An arginine set among aromatic and leucine side chains marks the binding site on this target, a MazG nucleotide pyrophosphohydrolase domain-containing protein from Gammaproteobacteria. A 76-residue minibinder meets the site with its first two helices and the loop between them. None of these binders has been made or tested, so every structure and binding effect described here is a prediction.

Target sequence: MQKFGLDSLRSDKYSSLESEIVKEKATTLGRAGKRLQQAVDHYYANIDGAGETHRQSLINEVTDAVWALILQREFSGFCHQNLEWITEHYDVPPEAINRMGKQPHK

Starting binder sequence: SIPEDAGFALEEIFFNPEGMKESIRILIVKVLAESLKGSKEKFLKKFRKMLAKNKKLSDKGREVVRFAIEELEKLQ

Co-folded model of the target and the binder:
Amino acid sequence: MQKFGLDSLRSDKYSSLESEIVKEKATTLGRAGKRLQQAVDHYYANIDGAGETHRQSLINEVTDAVWALILQREFSGFCHQNLEWITEHYDVPPEAINRMGKQPHK
Amino acid sequence: SIPEDAGFALEEIFFNPEGMKESIRILIVKVLAESLKGSKEKFLKKFRKMLAKNKKLSDKGREVVRFAIEELEKLQ
């Protein structure tokens, strides 16, 4: 059994500025997650009929969205090395995973 | 939209709650719940449905969803 933080007093009293900064980071995280979900859905909807140029474009958009989400998760306080969770949760295609292994992390 | 972005961000947290320190998670959930208050009933229905039906939620994820529901219920 896990307990939630009983130190709610520390988290209940934030300034409106601090709240707005947290809100901005978190909604940017949400937007990055939506981008990745859309890219993966688009990939699977189109990959079977794609010519090579279109196929590469589908893979690249997924890969770019994964990197963007990794960045926003780190900014929002997730631990580093989120990649395994992301690829499993979003059903990231293997070709995009392989693409990421060949490109330097920026 | 901001509520939809906030809802999606909450789902990132719901499905990976241990990826984030507890104190940070509590803060973010409270702040995001405030972003949903204009669509309160929509998201309450969604979150309650997640508790009932979503097989991917861990026990910790369920605790965080319940916390989000509680925070959202406190808002006008």
């Amino acid at each position: 059994m896990q307990k939630f933080g009983l130190d709610s007093l520390r988290s209940d009293k934030y300034s409106s500025l601090e709240s707005e900064i947290v809100k901005e980071k978190a909604t940017t995280l949400g937007r990055a997650g939506k981008r990745l979900q859309q890219a993966v859905d688009h990939y699977y909807a189109n990959i079977d009929g794609a010519g090579e140029t279109h196929r590469q474009s589908l893979i690249n958009e997924v890969t770019d969205a994964v990197w963007a989400l990794i960045l926003q998760r780190e900014f929002s306080g997730f631990c580093h090395q989120n990649l395994e969770w992301i690829t499993e949760h979003y059903d990231v295609p293997p070709e995009a995973i392989n693409r990421m292994g060949k490109q330097p992390h920026k | 939209s901001i509520p939809e972005d906030a809802g999606f961000a909450l789902e990132e947290i719901f499905f990976n709650p241990e990826g984030m320190k507890e104190s940070i998670r509590i803060l973010i959930v409270k702040v995001l719940a405030e972003s949903l208050k204009g669509s309160k009933e929509k998201f309450l229905k969604k979150f309650r449905k997640m508790l009932a039906k979503n097989k991917k939620l861990s026990d910790k994820g369920r605790e965080v969803v319940r916390f989000a529901i509680e925070e959202l219920e406190k808002l006008q």

Each design makes one or more changes to the reference, meaning the best binder so far, which at first is the starting sequence.

What comes of changing glutamate 12 to leucine, in the binder's first helix?

Predicted binding is greatly reduced. The glutamate forms a salt bridge with target Arg73 and a hydrogen bond to Tyr90 while resting against Leu29 and Trp85. With leucine, the binder has no reliable placement. Leucine might suit the hydrophobic surroundings, but it probably leaves their polar groups without a partner.

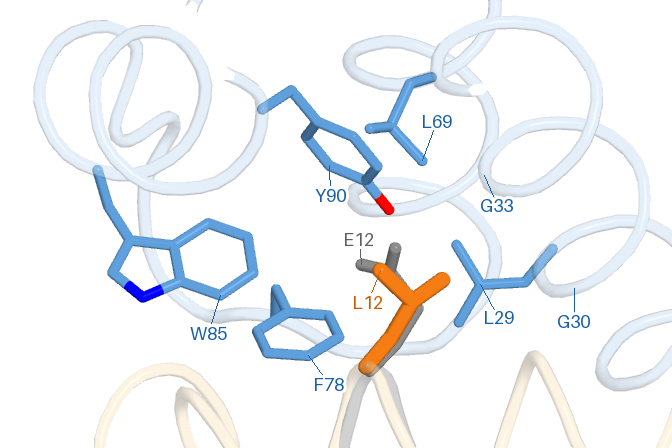
Glutamate 12 to leucine, with the old side chain gray, the new one orange, and target residues including Leu29, Trp85 and Tyr90 blue. Only one of the repeated predictions is pictured each time, with dashes for its possible hydrogen bonds; some don't hold up in repeat predictions, and the text doesn't count them.

What about phenylalanine 15 to arginine, further along that helix?

The modelled interface deteriorates sharply. Phenylalanine lies against target His89 and makes a backbone hydrogen bond to Trp85. Arginine trades both for a hydrogen bond to target Tyr90, and binder Asp5 loses its salt bridge to target Lys34. A flexible, charged chain seems a poor substitute for the ring.

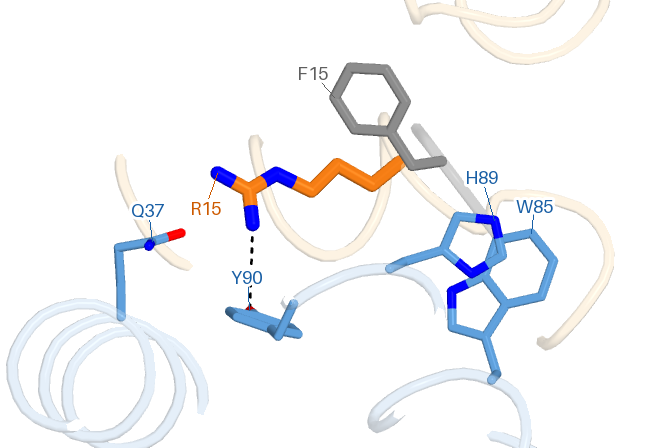
Phenylalanine 15 to arginine, beside target Gln37, Trp85, His89 and Tyr90.

How does phenylalanine 8 to glutamate fare, also in the first helix?

The calculation strongly disfavors it. The ring covers target Gly30 and Gly33 and touches Lys34, Gln37 and Tyr90, whereas the glutamate design cannot be placed with confidence. Glycines leave a helix's backbone exposed, a surface that probably suits a flat ring better than a water-seeking carboxylate.

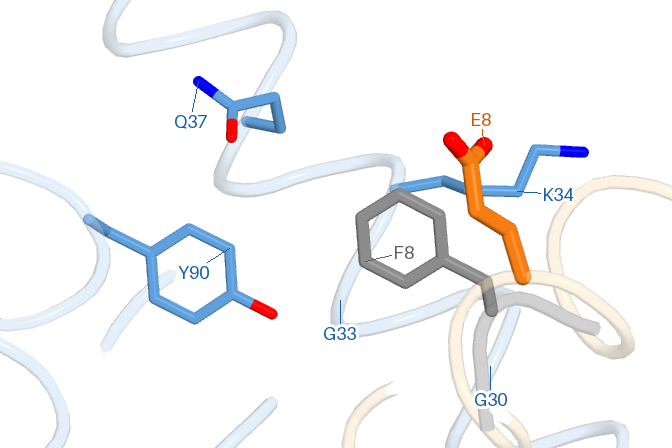
Phenylalanine 8 to glutamate, laid onto the reference pose near target Gly30, Gly33 and Lys34.

What does glutamate 12 to arginine do?

It is predicted to destabilize the complex severely, and no dependable bound arrangement emerges. The change swaps the negative partner of target Arg73 for another positive charge, so repulsion and crowding are both plausible causes.

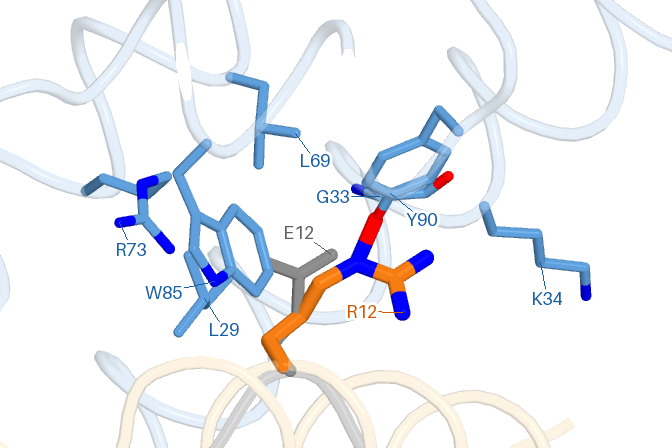
Glutamate 12 to arginine, with target Leu29, Arg73, Trp85 and Tyr90.

And if glutamate 12 to arginine comes with glutamate 18 to leucine in the loop and leucine 27 to phenylalanine in the second helix?

Predicted binding again falls far below the reference. Binder Glu18 has no steady target contact to lose, while Leu27 rests on target Tyr14 and Val22. The new structure is too uncertain to assign contacts. Arg12 is damaging enough alone, so little can be learned about its companions.

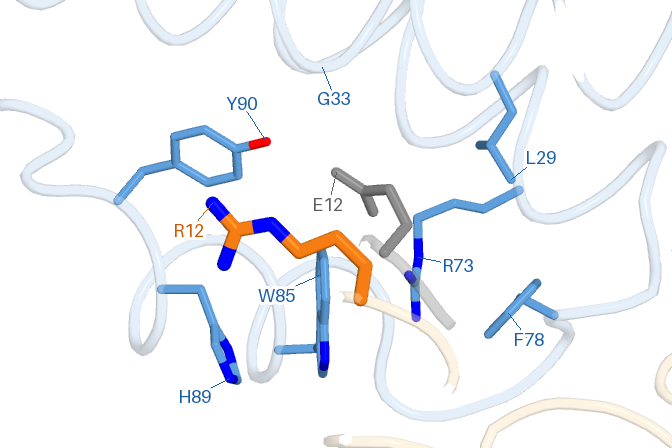
Glutamate 12 to arginine in the combined design, near target Arg73, Phe78 and Trp85.

What follows from combining aspartate 5 to glutamate, phenylalanine 8 to glutamate and glutamate 63 to lysine?

This design is heavily disfavored by the calculation. In the reference, Asp5 of the first helix pairs with target Arg31 and Lys34, and Glu63 of the fourth makes no lasting contact. The altered binder finds no convincing position, which losing the Phe8 ring could explain by itself.

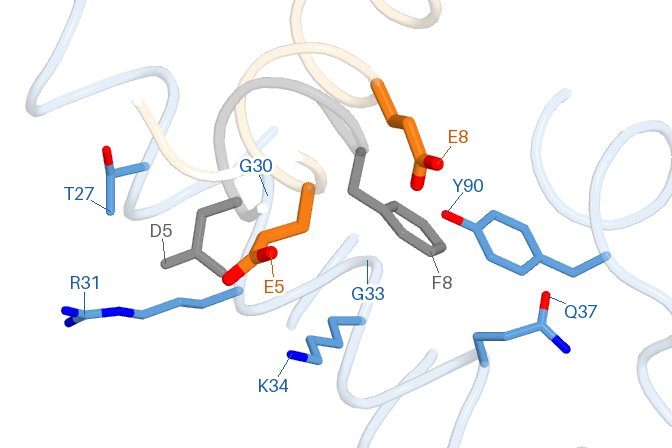
Aspartate 5 to glutamate and phenylalanine 8 to glutamate, facing target Gly30, Arg31 and Lys34.

How does the complex respond to glutamate 12 to tryptophan?

Its modelled interface deteriorates badly, leaving the binder's position unresolved. Although target Trp85 and Tyr90 offer aromatic neighbours, the indole is probably too bulky, and it cannot accept a hydrogen bond from Arg73 as glutamate does.

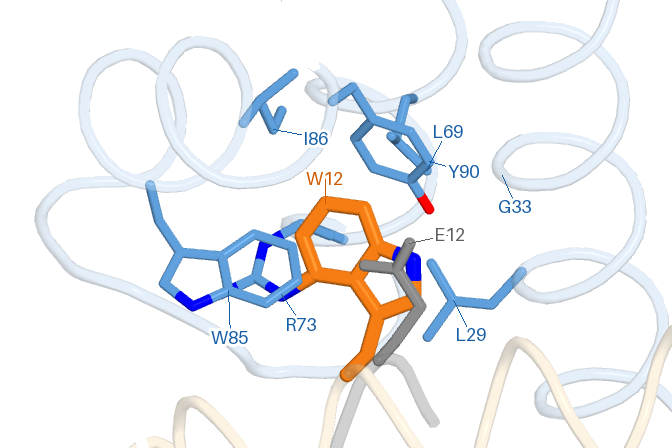
Glutamate 12 to tryptophan, among target Leu69, Arg73, Trp85 and Tyr90.

What is the effect of phenylalanine 15 to threonine?

Predicted binding is reduced. Threonine still touches target His89, but the backbone hydrogen bond to Trp85 disappears, as does binder Glu12's contact with target Leu29. A new contact between binder Ile13 and target Phe78 does not compensate. The small, branched side chain may seat this end of the helix less well.

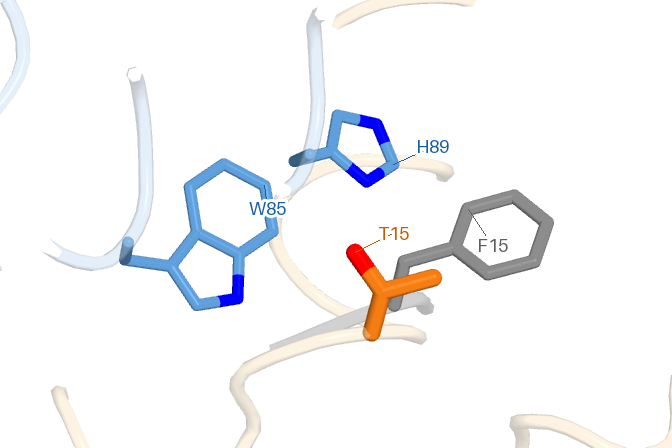
Phenylalanine 15 to threonine, next to target Trp85 and His89.

What about leucine 27 to lysine, in the second helix?

Predicted binding improves, and this design becomes the reference. Lysine keeps leucine's contact with target Val22, leaves Tyr14 and forms a salt bridge with Glu18. Elsewhere, binder Ile13 meets target Phe78, and binder Asn16 gains a hydrogen bond to target Arg73. The benefit could come from the new contacts or simply from removing leucine and letting the binder settle differently.

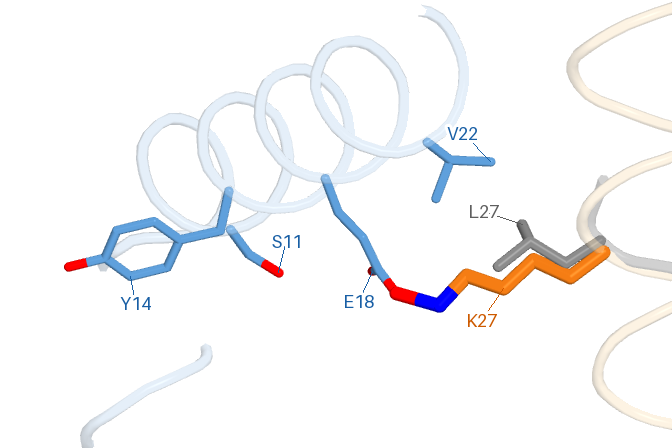
Leucine 27 to lysine, with target Ser11, Tyr14, Glu18 and Val22.

What happens with lysine 21 to glycine, in the loop?

The change is predicted to destabilize the complex. Both residues only graze target Gly77, so the contacts do not explain the result. Glycine may make the loop too flexible.

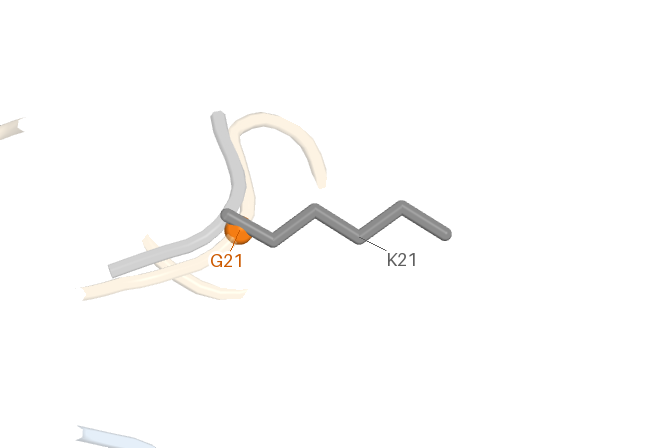
Lysine 21 to glycine, with no target residue near enough to draw.

How do aspartate 5 to phenylalanine, alanine 9 to valine and glycine 19 to serine work together?

They greatly reduce predicted binding, and no trustworthy complex results. Phenylalanine cannot keep aspartate's pairing with target Arg31. Valine adds bulk where the first helix skims target Ala26, Leu29 and Gly30, and serine may strain the loop where Gly19 shares a backbone hydrogen bond with target Cys79. Any of these could be responsible.

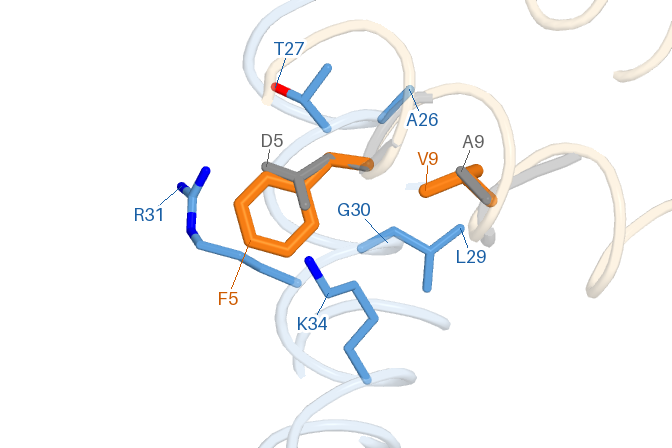
Aspartate 5 to phenylalanine and alanine 9 to valine, laid onto the reference pose by target Ala26, Leu29, Gly30 and Arg31.

What of alanine 6 to leucine and phenylalanine 15 to tyrosine in the first helix, with isoleucine 24 to tryptophan in the second?

The calculation disfavors the set. Leu6 reaches target Lys23, Ala26 and Thr27, Tyr15 keeps phenylalanine's contacts and adds packing against target Trp85, and Trp24 meets target Val22. Binder Ile13, however, loses target Phe78. The added contacts bring no net benefit, and no single change can be blamed.

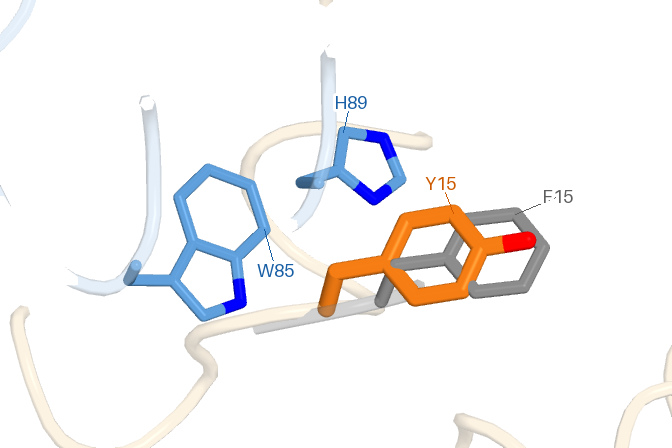
Phenylalanine 15 to tyrosine in the combined design, beside target Trp85 and His89.

Where does glutamate 12 to proline lead?

Predicted binding drops steeply, with no credible bound structure. Proline offers nothing polar to target Arg73 or Tyr90, and because it lacks a backbone amide hydrogen it probably also distorts the binder's first helix.

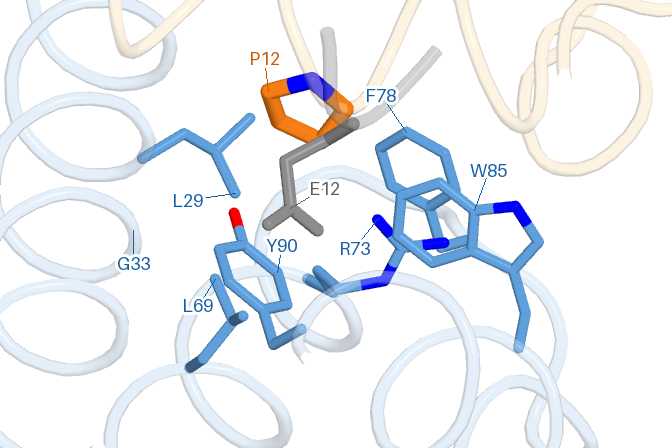
Glutamate 12 to proline, near target Leu29, Arg73, Trp85 and Tyr90.

How does phenylalanine 8 to isoleucine compare with the reference?

The modelled interface deteriorates greatly. Isoleucine retains target Gly30 and Lys34 but loses Gly33, Gln37 and Tyr90, and binder Asp5 no longer pairs with target Lys34. Hydrophobicity alone appears insufficient without the ring's reach and flat face.

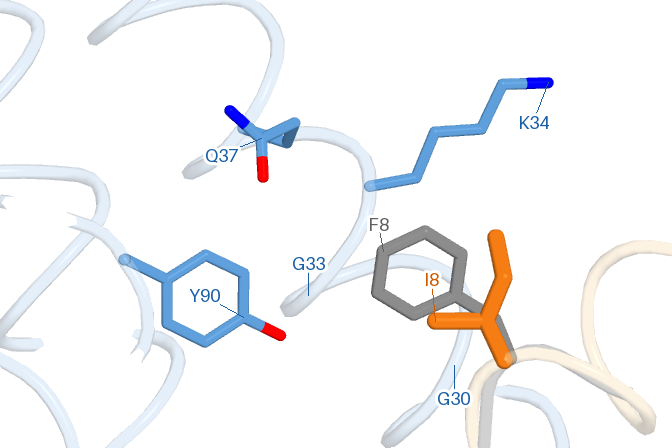
Phenylalanine 8 to isoleucine, with target Gly30, Gly33, Lys34, Gln37 and Tyr90.

What comes of glutamate 12 to glutamine?

It is predicted to stabilize the complex, and it joins Lys27 in the reference. Glutamine replaces the salt bridge to target Arg73 with a hydrogen bond, gives up Tyr90, touches Phe78 and bonds to the backbone of Leu29. Binder Glu11 also gains a hydrogen bond to target His89, though binder Phe8 loses target Gly33 and Tyr90. The amide has glutamate's reach but can both donate and accept hydrogen bonds, and it probably costs less to bury.

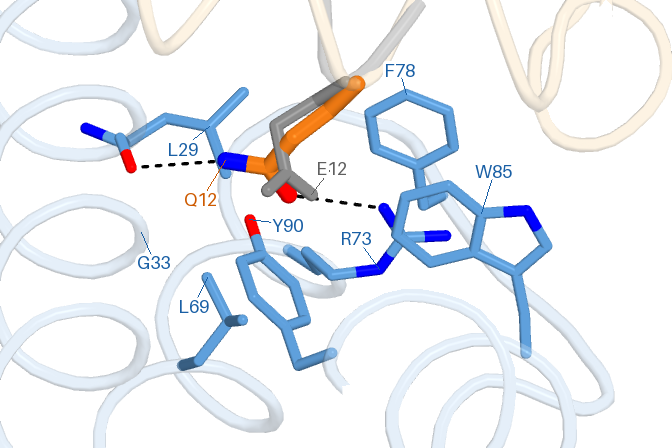
Glutamate 12 to glutamine, among target Leu29, Arg73, Phe78 and Trp85.

And asparagine 16 to aspartate, in the loop?

Predicted binding is reduced. Aspartate stays against target Phe78 and Trp85 and turns the hydrogen bond with Arg73 into a salt bridge. Meanwhile binder Gln12 exchanges its bond to the target's Leu29 backbone for one to Tyr90. That shift, or the cost of stripping water from a charge beside aromatic rings, may outweigh the ion pair.

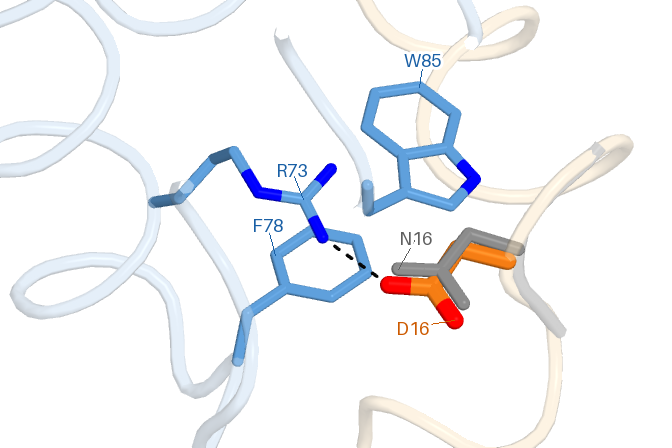
Asparagine 16 to aspartate, with target Arg73, Phe78 and Trp85.

What results from aspartate 5 to glutamate, together with isoleucine 28 to methionine and serine 35 to isoleucine in the second helix?

The modelled interface improves, and all three changes pass into the reference. Glu5 keeps the salt bridge to target Arg31 while leaving Thr27. Met28 settles against target Val22 and Ala26, and Ile35 against target Lys23, surfaces their predecessors only brush. Binder Phe8 and Ala9 also pick up target Gln37 and Leu29, respectively. Fuller hydrophobic packing is a plausible reason, though the credit belongs to the set.

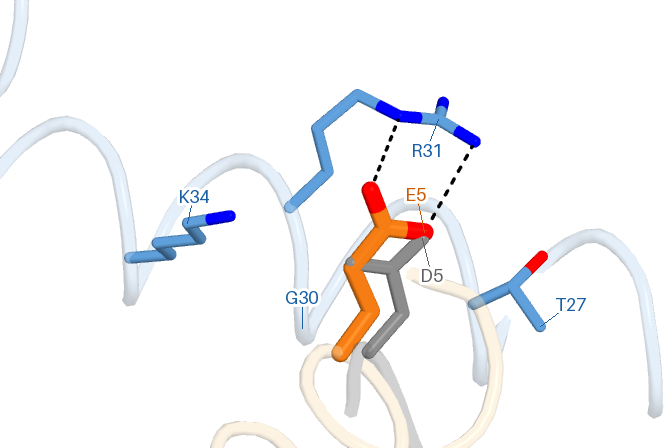
Aspartate 5 to glutamate in the combined design, near target Thr27, Gly30, Arg31 and Lys34.

What does glutamine 12 to threonine do?

It is strongly disfavored by the calculation. Threonine still touches target Leu29 and Trp85 and bonds to Arg73, but it loses Phe78 and the bond to the Leu29 backbone. Binder Ile13 and Met20 also part from target Phe78 and Gly77, respectively. Threonine is probably too short to span this pocket.

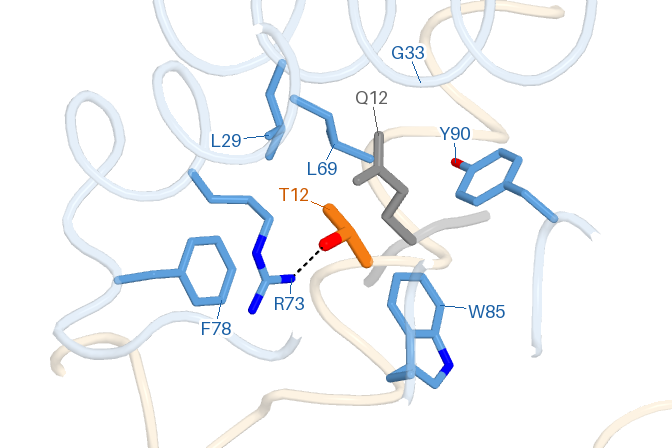
Glutamine 12 to threonine, with target Leu29, Arg73, Phe78 and Trp85.

How does lysine 27 to alanine fare?

Predicted binding is essentially unchanged, so the reference keeps lysine. Alanine gives up the salt bridge to target Glu18 and hardly reaches Val22, and binder Ile13 loses target Phe78. The salt bridge therefore seems to add little, and the earlier gain here may owe more to removing leucine.

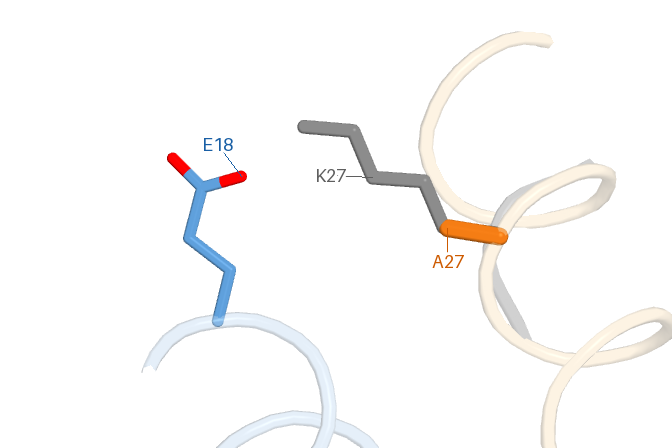
Lysine 27 to alanine, opposite target Glu18.

The best design overall carries aspartate 5 to glutamate, glutamate 12 to glutamine, leucine 27 to lysine, isoleucine 28 to methionine and serine 35 to isoleucine. Its predicted binding is greatly improved over the start, and its interface is modelled with confidence.

Final binder sequence: SIPEEAGFALEQIFFNPEGMKESIRIKMVKVLAEILKGSKEKFLKKFRKMLAKNKKLSDKGREVVRFAIEELEKLQ

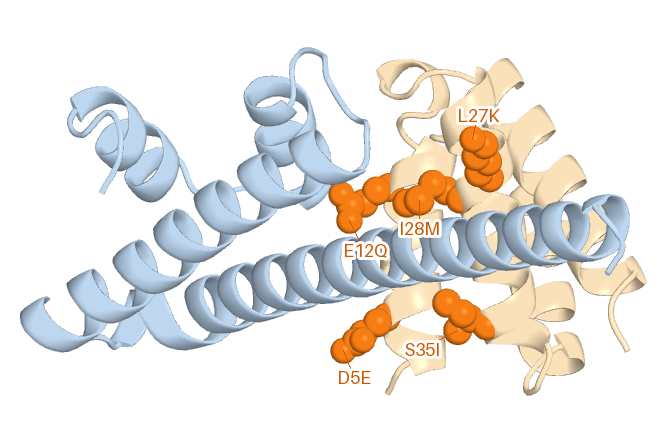
The whole final complex, with the target pale blue, the binder pale orange and side chains that differ from the start as orange spheres.

What, then, does this target want from a binder?

The predictions favor glutamine at binder position 12, a neutral polar side chain long enough to link target Arg73 with the Leu29 backbone. Glutamate is tolerated, while leucine, arginine, tryptophan, proline and threonine are strongly disfavored. On either side, they favor phenylalanine at position 8, over target Gly30 and Lys34, and at position 15, against target His89. Charged or smaller branched replacements for these rings are best avoided.

In the binder's loop, the calculations prefer asparagine to aspartate at 16 and lysine to glycine at 21, while Gly19 and Met20 lie along the target loop from Gly77 to Cys79. At both 12 and 16, a neutral amide is the favored partner for target Arg73, even though an acid can form a salt bridge.

The predictions also favor, as a group, hydrophobic Met28 and Ile35 facing target Val22, Lys23 and Ala26, with binder Glu5 paired to target Arg31. Position 27 appears to need no charge, since alanine does about as well as lysine.